The binder covered a patch of β-strands and proline-rich loops on an Ig-like domain-containing protein from Actinomycetes. This surface consisted mostly of small polar and nonpolar side chains and carried little charge.

Target sequence: MPGNLVTQSSTVTCTHQGQAKPASASPRVTAGGQGVILLPTPYTVSGCSYPPQSGGPDATAQWSSGTTRVTSMQQPLAIQGGSGSCLPTGVPLTCTVTQTRVSAT

Starting binder, a nanobody: QVQLQESGGGLVQPGGSLRLSCAASGFTSYNSYDSWVRQAPGEGREWVSGINSLNGHEDYADSVKGRFTIARDNVKNTLYLLMDSLKSDDTAVYYCAKFGFYYSYGSTKKYKSWGQGTQVTVSS

Folding the sequences together gives this model.
């Protein structure tokens, strides 16, 4: 199934309201004028409310699945319906808002 | 799989200092959360400190803040805990942990690894 591409401007969060920002974006491919996100791109999470004694706060994250056909720099692309994880808690990484013009498989 | 080996523990007097090391072997990722956890005899594990490998942000438990420093050497793939002003309450086995990501076969996977521990004893 195709999915809307995640970009560097997309809203991406951990389950604990931490805001995740990608370290980079594709230098070659954009959607809506914003660079798309390669699957192995690391995210920094800030503002996570989970305390250390409960295993938090979430500090870093990555997407674990994305496109199966389309690549940039020989890497799959992150899509809104893809799976991802945050560390140290292990909770899902979620894209809640992204562009709707470009989807991919 | 990532393997972790702690070293640098020992016997020290109160007020003394130690540096613990945790060497990582195998594939290491640039995107991990690395931490020190300790366990005193008859007690549960207590988280001590952590560091985000991506941006270097350091976290400390209140009980060690100001006395301990976490550091990471990316070239040697080694995590450190610099312990100053040691107290008897710091006596414990110290474990390192690495929670990270790696990329394989078109997907990103998680891993969790623990070392076997190094003994720190603070006594007169």
């Amino acid at each position: 199934m195709p999915g809307n591409l995640v970009t560097q401007s997309s809203t991406v969060t951990c389950t604990h309201q931490g805001q995740a920002k990608p370290a980079s974006a594709s230098p070659r491919v954009t959607a809506g004028g914003q660079g798309v996100i390669l699957l192995p791109t690391p995210y920094t999470v800030s503002g996570c409310s989970y305390p250390p004694q409960s295993g938090g706060p979430d500090a870093t994250a990555q997407w674990s699945s994305g496109t199966t056909r389309v690549t940039s720099m020989q890497q799959p692309l992150a899509i809104q319906g893809g799976s991802g994880s945050c560390l140290p808690t292990g909770v899902p990484l979620t894209c809640t808002v992204t562009q709707t013009r470009v989807s991919a498989t | 799989q990532v393997q972790l080996q702690e070293s640098g523990g020992g016997l020290v007097q109160p007020g003394g200092s130690l540096r613990l090391s945790c060497a990582a072997s195998g594939f290491t990722s640039y995107n991990s959360y690395d931490s020190w956890v300790r366990q005193a005899p008859g007690e549960g594990r207590e988280w001590v400190s952590g560091i985000n490998s991506l941006n270097g942000h350091e976290d400390y438990a209140d009980s060690v803040k100001g006395r301990f420093t976490i550091a990471r050497d990316n070239v040697k793939n080694t995590l450190y805990l610099l312990m100053d002003s040691l107290k008897s309450d710091d006596t414990a086995v110290y474990y390192c942990a690495k929670f990270g990501f790696y990329y394989s076969y078109g997907s990103t996977k998680k891993y969790k690894s623990w070392g076997q521990g190094t003994q720190v004893t603070v006594s007169s």

Residues are numbered sequentially along each chain, not by an antibody scheme. All structures were computed, and every effect on binding reflects a model's assessment of the interface, not a measurement. Each variant was made from and compared with the template, the best design up to that point.

## Variant 1: H57R

H57R, in CDR2, left predicted binding essentially unchanged. The histidine had no consistent contact with the target, and the longer arginine only grazed target V45 and S46. The starting design remained the template.

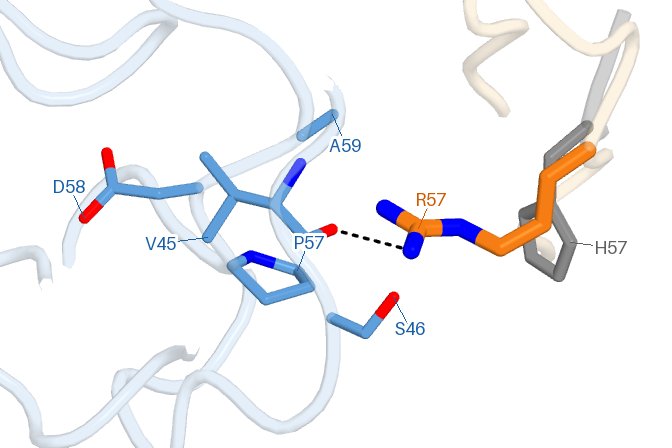
H57R with target V45, S46, P57, D58 and A59, showing the old side chain in gray, the new one in orange and the target's residues in blue. In every panel, a dashed line is a polar contact in that particular model; the text counts only contacts that most of the models share.

## Variant 2: F101Q

F101Q, in CDR3, gave a predicted loss and was not kept. The phenylalanine had lain across target strand residues T60, A61, Q62, S85 and L87, whereas the glutamine variant could not be placed reliably. A flexible polar amide was probably a poor substitute for the broad nonpolar ring.

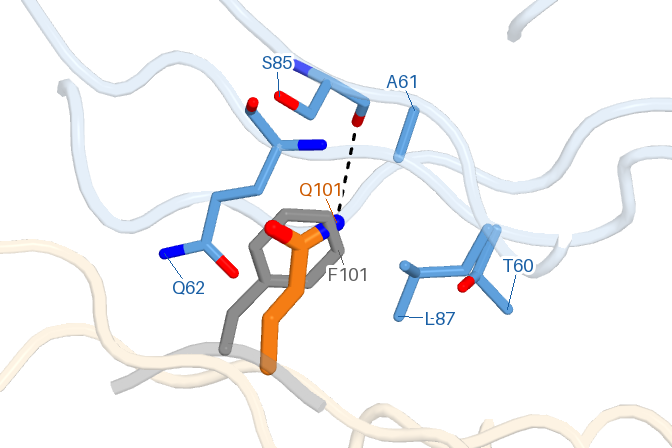
F101Q with target T60, A61, Q62, S85 and L87.

## Variant 3: L54D

With L54D, in CDR2, predicted binding was much weaker. The leucine had rested against target P42, and no dependable binding geometry emerged with aspartate. A carboxylate is costly to strip of water and would gain little from a proline ring, which may explain the result. Leucine stayed.

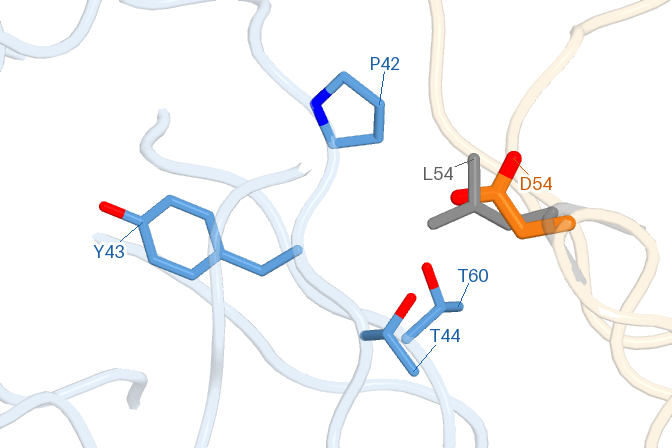
L54D with target P42, Y43, T44 and T60.

## Variant 4: F101V

The F101V variant was predicted to bind much worse and was dropped. Its position on the target was uncertain. Valine is nonpolar but short, so the loss suggested that spanning the surface from target T60 to L87 took the ring's size and shape as well as its hydrophobicity.

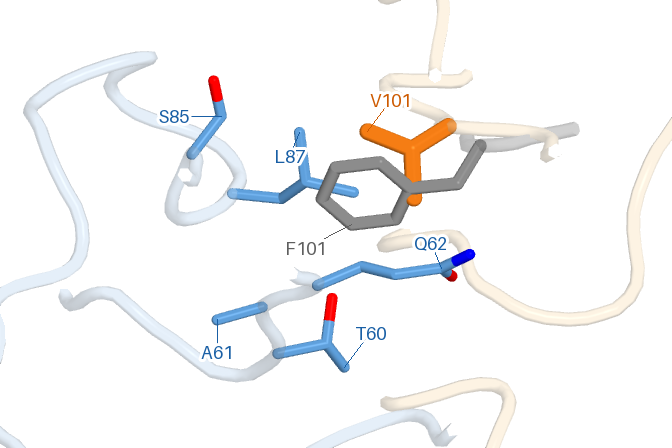
F101V with target T60, A61, Q62, S85 and L87.

## Variant 5: G56D

G56D, in CDR2, produced a predicted gain and entered the template. Neither glycine nor aspartate touched the target consistently, and the only change elsewhere was that binder N31 stopped packing against target Q62. The contacts did not explain the gain.

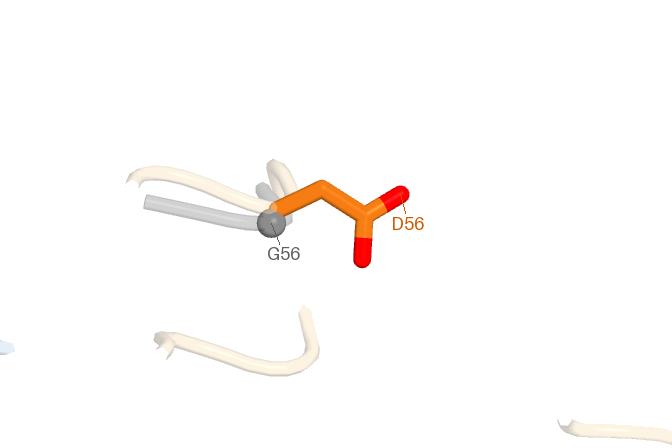
G56D, with no target residue near enough to be drawn.

## Variant 6: Y33E

Y33E, in CDR1, caused a large predicted loss and was discarded. The tyrosine had sat against target A59 and P88, and the complex could not be modelled with confidence once glutamate replaced it. These nonpolar partners probably suited a ring far better than a negative charge.

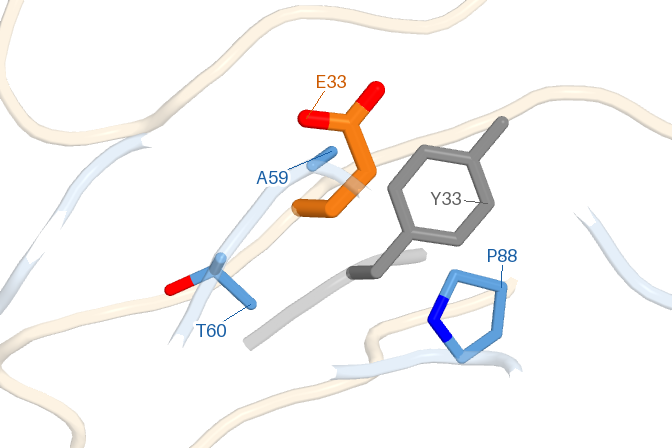
Y33E with target A59, T60 and P88.

## Variant 7: T108Y

Predicted binding was stronger with T108Y, in CDR3, which joined G56D in the template. Like threonine, tyrosine contacted target Q62 and S64 and made a backbone-to-backbone hydrogen bond with S64. It gave up a hydrogen bond to the backbone of target W63 but reached target L39 and P40, and covering this nonpolar pair plausibly drove the gain.

Nearby contacts also shifted. Binder K110 met target G90 and hydrogen-bonded to its backbone, while binder F101 lost target T60. Binder Y103 lost its contact with target P40 and its hydrogen bond to target Q75.

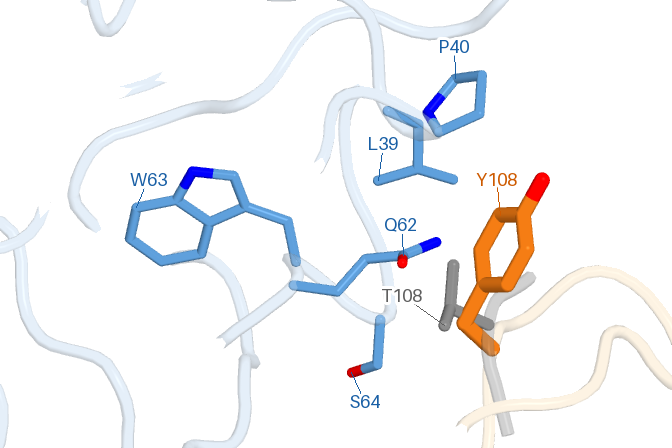
T108Y with target L39, P40, Q62, W63 and S64.

## Variant 8: F99K

F99K, in CDR3, brought a predicted gain and was carried forward with G56D+T108Y. Lysine preserved the phenylalanine's packing against target L87 and P88, as its long aliphatic stem allows, and added a hydrogen bond to the P88 backbone.

Elsewhere, binder Y33 reached target L87, binder N52 met target T60, and binder D56 formed a hydrogen bond to target T44. Packing was lost between binder N31 and target T60, and between binder K110 and target G90. The gain could have come from the new bond at position 99 or from this wider adjustment.

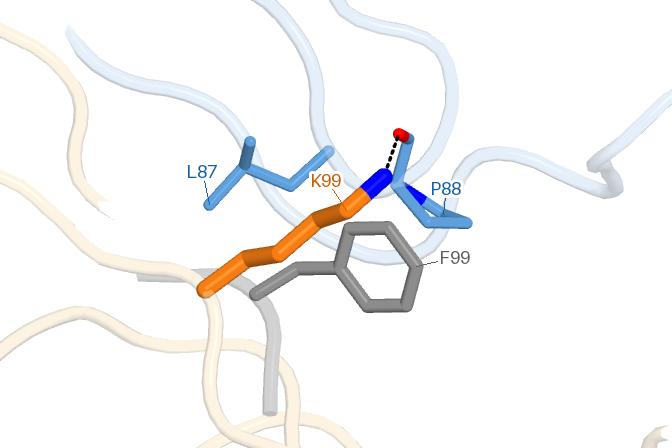
F99K with target L87 and P88.

## Variant 9: N31E

N31E, in CDR1, made predicted binding much weaker and was rejected. The asparagine had touched target P42 and hydrogen-bonded to target T60, Q62 and the backbone of A61. The glutamate variant had no reliable placement, perhaps because this closely surrounded site could not accommodate a longer, charged side chain.

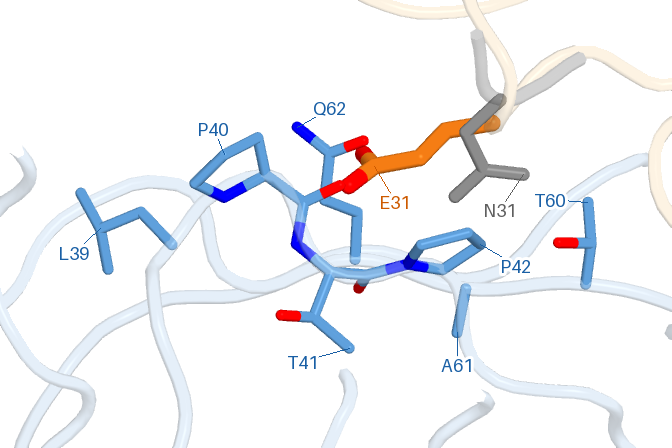
N31E, laid onto the earlier design's pose, with target residues including P42, T60, A61 and Q62.

## Variant 10: Y108A

Y108A led to a large predicted loss, so tyrosine was retained. Alanine kept the backbone hydrogen bond with target S64 and rested against that residue, but fell short of target L39 and P40. Binder Y33 also lost target L87, and binder K110 lost its bond to target G90. Because the S64 bond survived, the side chain appeared to supply much of this position's value.

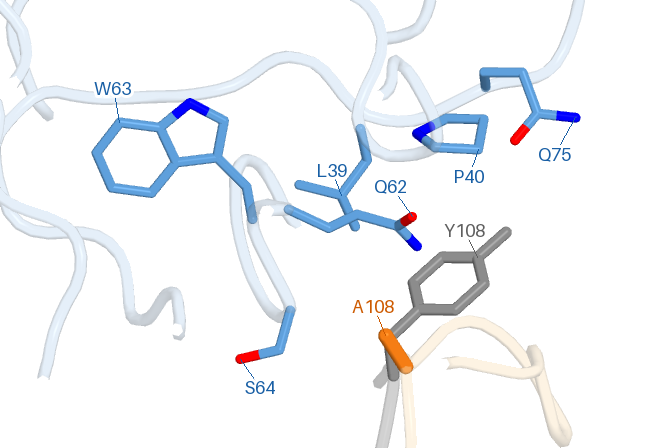
Y108A with target L39, P40, Q62, W63, S64 and Q75.

## Variant 11: N31V

The N31V variant was predicted to bind about as well as the template and did not replace it. Valine lay against target P42 and Q62 without any of the asparagine's hydrogen bonds. Binder Y108 gained contact with target Q62, and binder F101 lost target A61. Compact packing could apparently stand in for those bonds, suggesting that glutamate had been penalized for its charge or length.

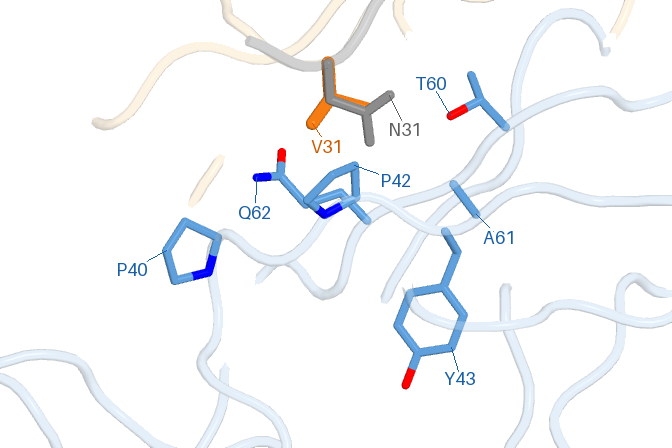
N31V with target P40, P42, Y43, T60, A61 and Q62.

## Variant 12: D56A

With D56A, predicted binding was far weaker, and aspartate stayed. By this stage the aspartate both touched and hydrogen-bonded to target T44, whereas alanine made no lasting contact.

Binder N31 also lost target P42, and target A59 lost its packing with binder Y33 and its backbone bond with binder N52. New contacts, from binder N52 and L54 to target T60 and from binder S107 to target S65, did not compensate. The aspartate may have helped hold CDR1 and CDR2 in register on the target.

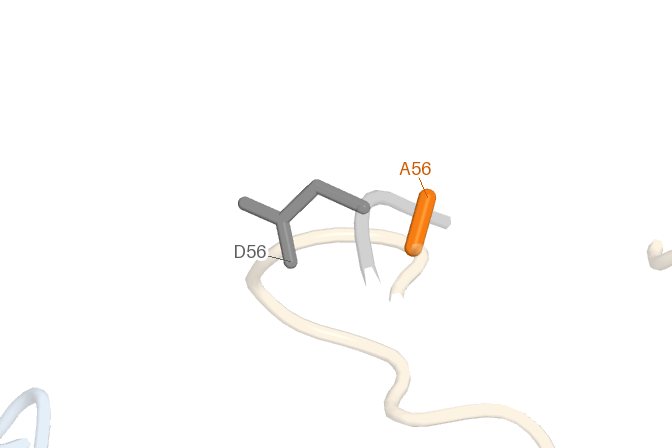
D56A, with the old binder laid onto the new pose and no target residue near enough to be drawn.

## Variant 13: F101S

F101S resulted in a large predicted loss and was set aside. The ring had covered target A61, Q62, S85 and L87, and with serine the binding geometry was uncertain. Together with the glutamine and valine results, this pointed to a need for a large nonpolar face here.

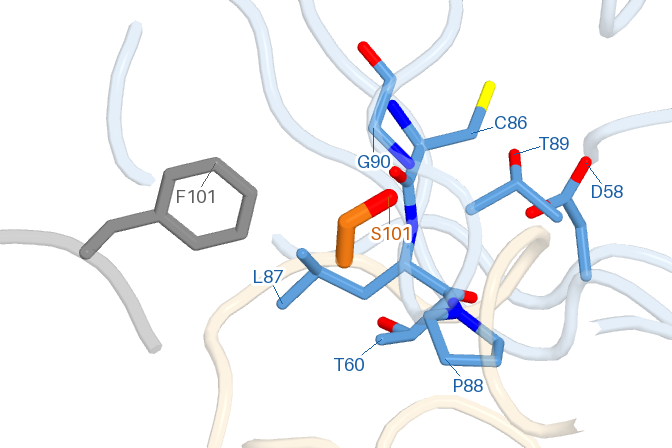
F101S, laid onto the earlier design's pose, with target residues including T60, C86, L87 and P88.

## Variant 14: K99I

K99I had no clear effect on predicted binding, and the template kept lysine. Isoleucine maintained contact with target L87 and P88 without the hydrogen bond, while binder F101 lost target A61. Neither that bond nor the positive charge therefore seemed essential. An aliphatic chain may simply have fitted better than the original phenylalanine.

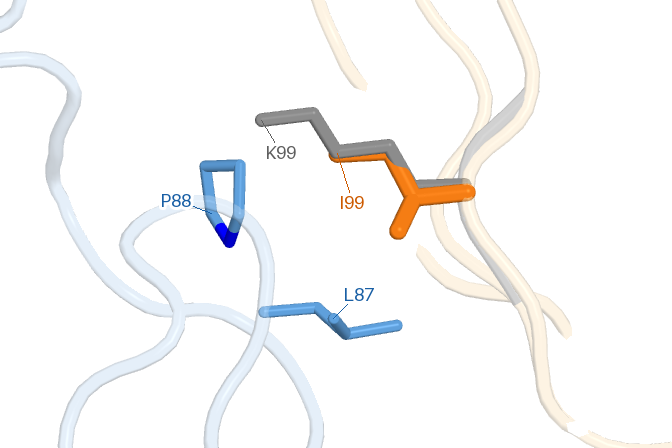
K99I with target L87 and P88.

## Variant 15: Y33R

The Y33R variant was predicted to bind far worse and was not adopted. Arginine still reached target L87 and P88 but no longer met A59. Binder N52 lost its bond to the backbone of target A59, and binder D56 separated from target T44.

Binder N52 and L54 gained contacts with target T60, and binder Y30 hydrogen-bonded to the backbone of target P40. The CDR2 shift resembled that seen with D56A. Since both charges fared badly at position 33, the neutral ring was probably what suited this site.

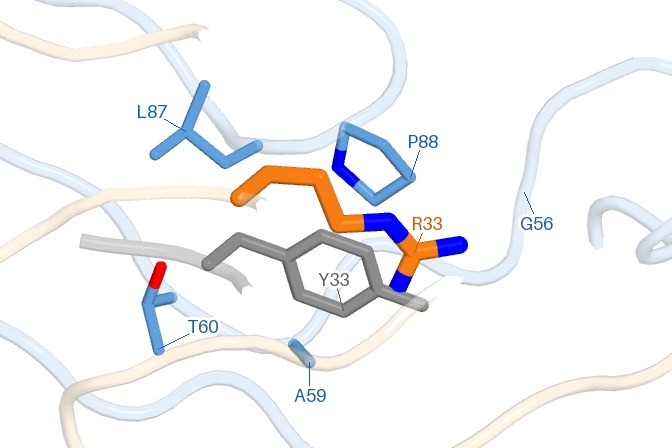
Y33R with target G56, A59, T60, L87 and P88.

## Variant 16: S107R

Predicted binding stayed about level with S107R, in CDR3, and serine was retained. The serine had only brushed target S64, while arginine formed a hydrogen bond to target S83. Such a peripheral bond may have been offset by competition with water and the cost of ordering a long side chain.

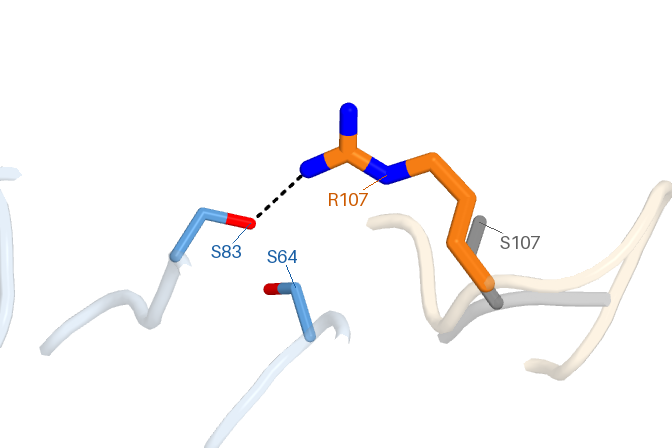
S107R with target S64 and S83.

## Variant 17: Y108P

Y108P gave a large predicted loss and was discarded. Proline touched target S64 but not L39 or P40, and the backbone bond with S64 disappeared, consistent with proline's lack of an amide hydrogen. Binder Y103 regained target P40, but binder Y33, N52 and K110 lost their links to target L87, T60 and G90, respectively. Given the alanine result, removing the ring may have been enough to cause the loss.

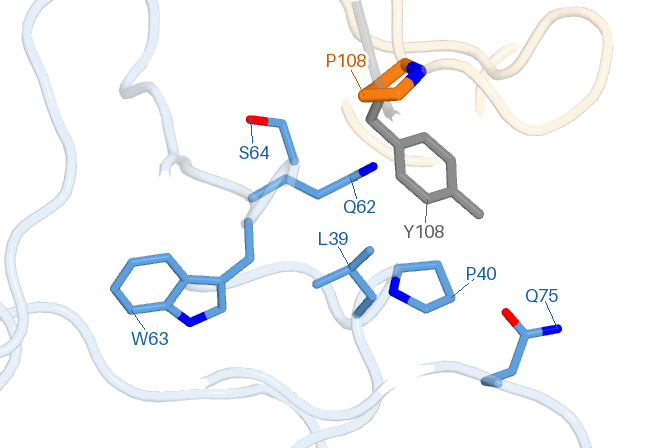
Y108P with target L39, P40, Q62, W63, S64 and Q75.

## Variant 18: Y108V

Y108V weakened predicted binding and was not kept. Valine contacted target Q62 and S64, missed L39 and P40, and lacked the backbone bond. Binder Y103 recovered its hydrogen bond to target Q75, while binder Y33, N52 and K110 lost packing with target L87, T60 and S85, respectively. Like the similarly shaped threonine, valine appeared too short to replace tyrosine.

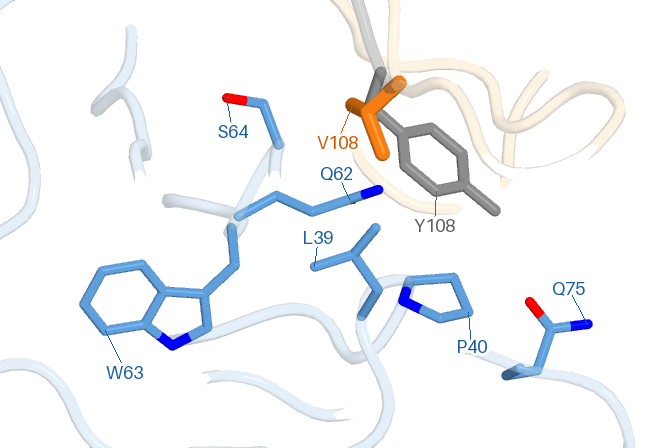
Y108V with target L39, P40, Q62, W63, S64 and Q75.

## Final design and interface preferences

The best design carried G56D+F99K+T108Y. It was predicted to bind far better than the starting nanobody, and its interface was modelled with confidence.

Final sequence: QVQLQESGGGLVQPGGSLRLSCAASGFTSYNSYDSWVRQAPGEGREWVSGINSLNDHEDYADSVKGRFTIARDNVKNTLYLLMDSLKSDDTAVYYCAKKGFYYSYGSYKKYKSWGQGTQVTVSS

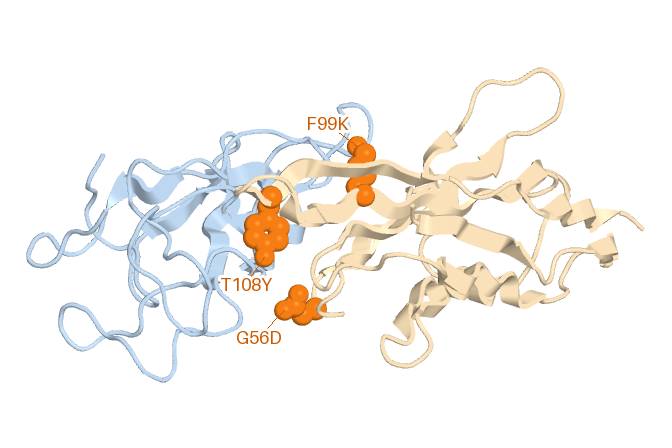
The final complex, with the target in pale blue, the binder in pale orange and the side chains changed by G56D+F99K+T108Y as orange spheres.

The predictions favored aromatic side chains laid over the target's nonpolar patches. Binder F101 covered target A61, Q62, S85 and L87, binder Y33 covered target A59, L87 and P88, and binder Y108 reached target L39 and P40 while its backbone bonded to target S64. Aliphatic packing supported these rings, with binder L54 against target A23 and P42, and either lysine or isoleucine at position 99 against target L87 and P88.

Among the polar contacts, the predictions favored aspartate at binder position 56, beside target T44, over glycine or alanine. Position 31 accepted a compact neutral residue, asparagine or valine, and arginine at position 57 or 107 offered no clear advantage. The predictions disfavored replacing the rings at 33, 101 and 108 with any of the smaller or charged residues tried, and they also disfavored an acidic side chain at 31 or 54, near target P42.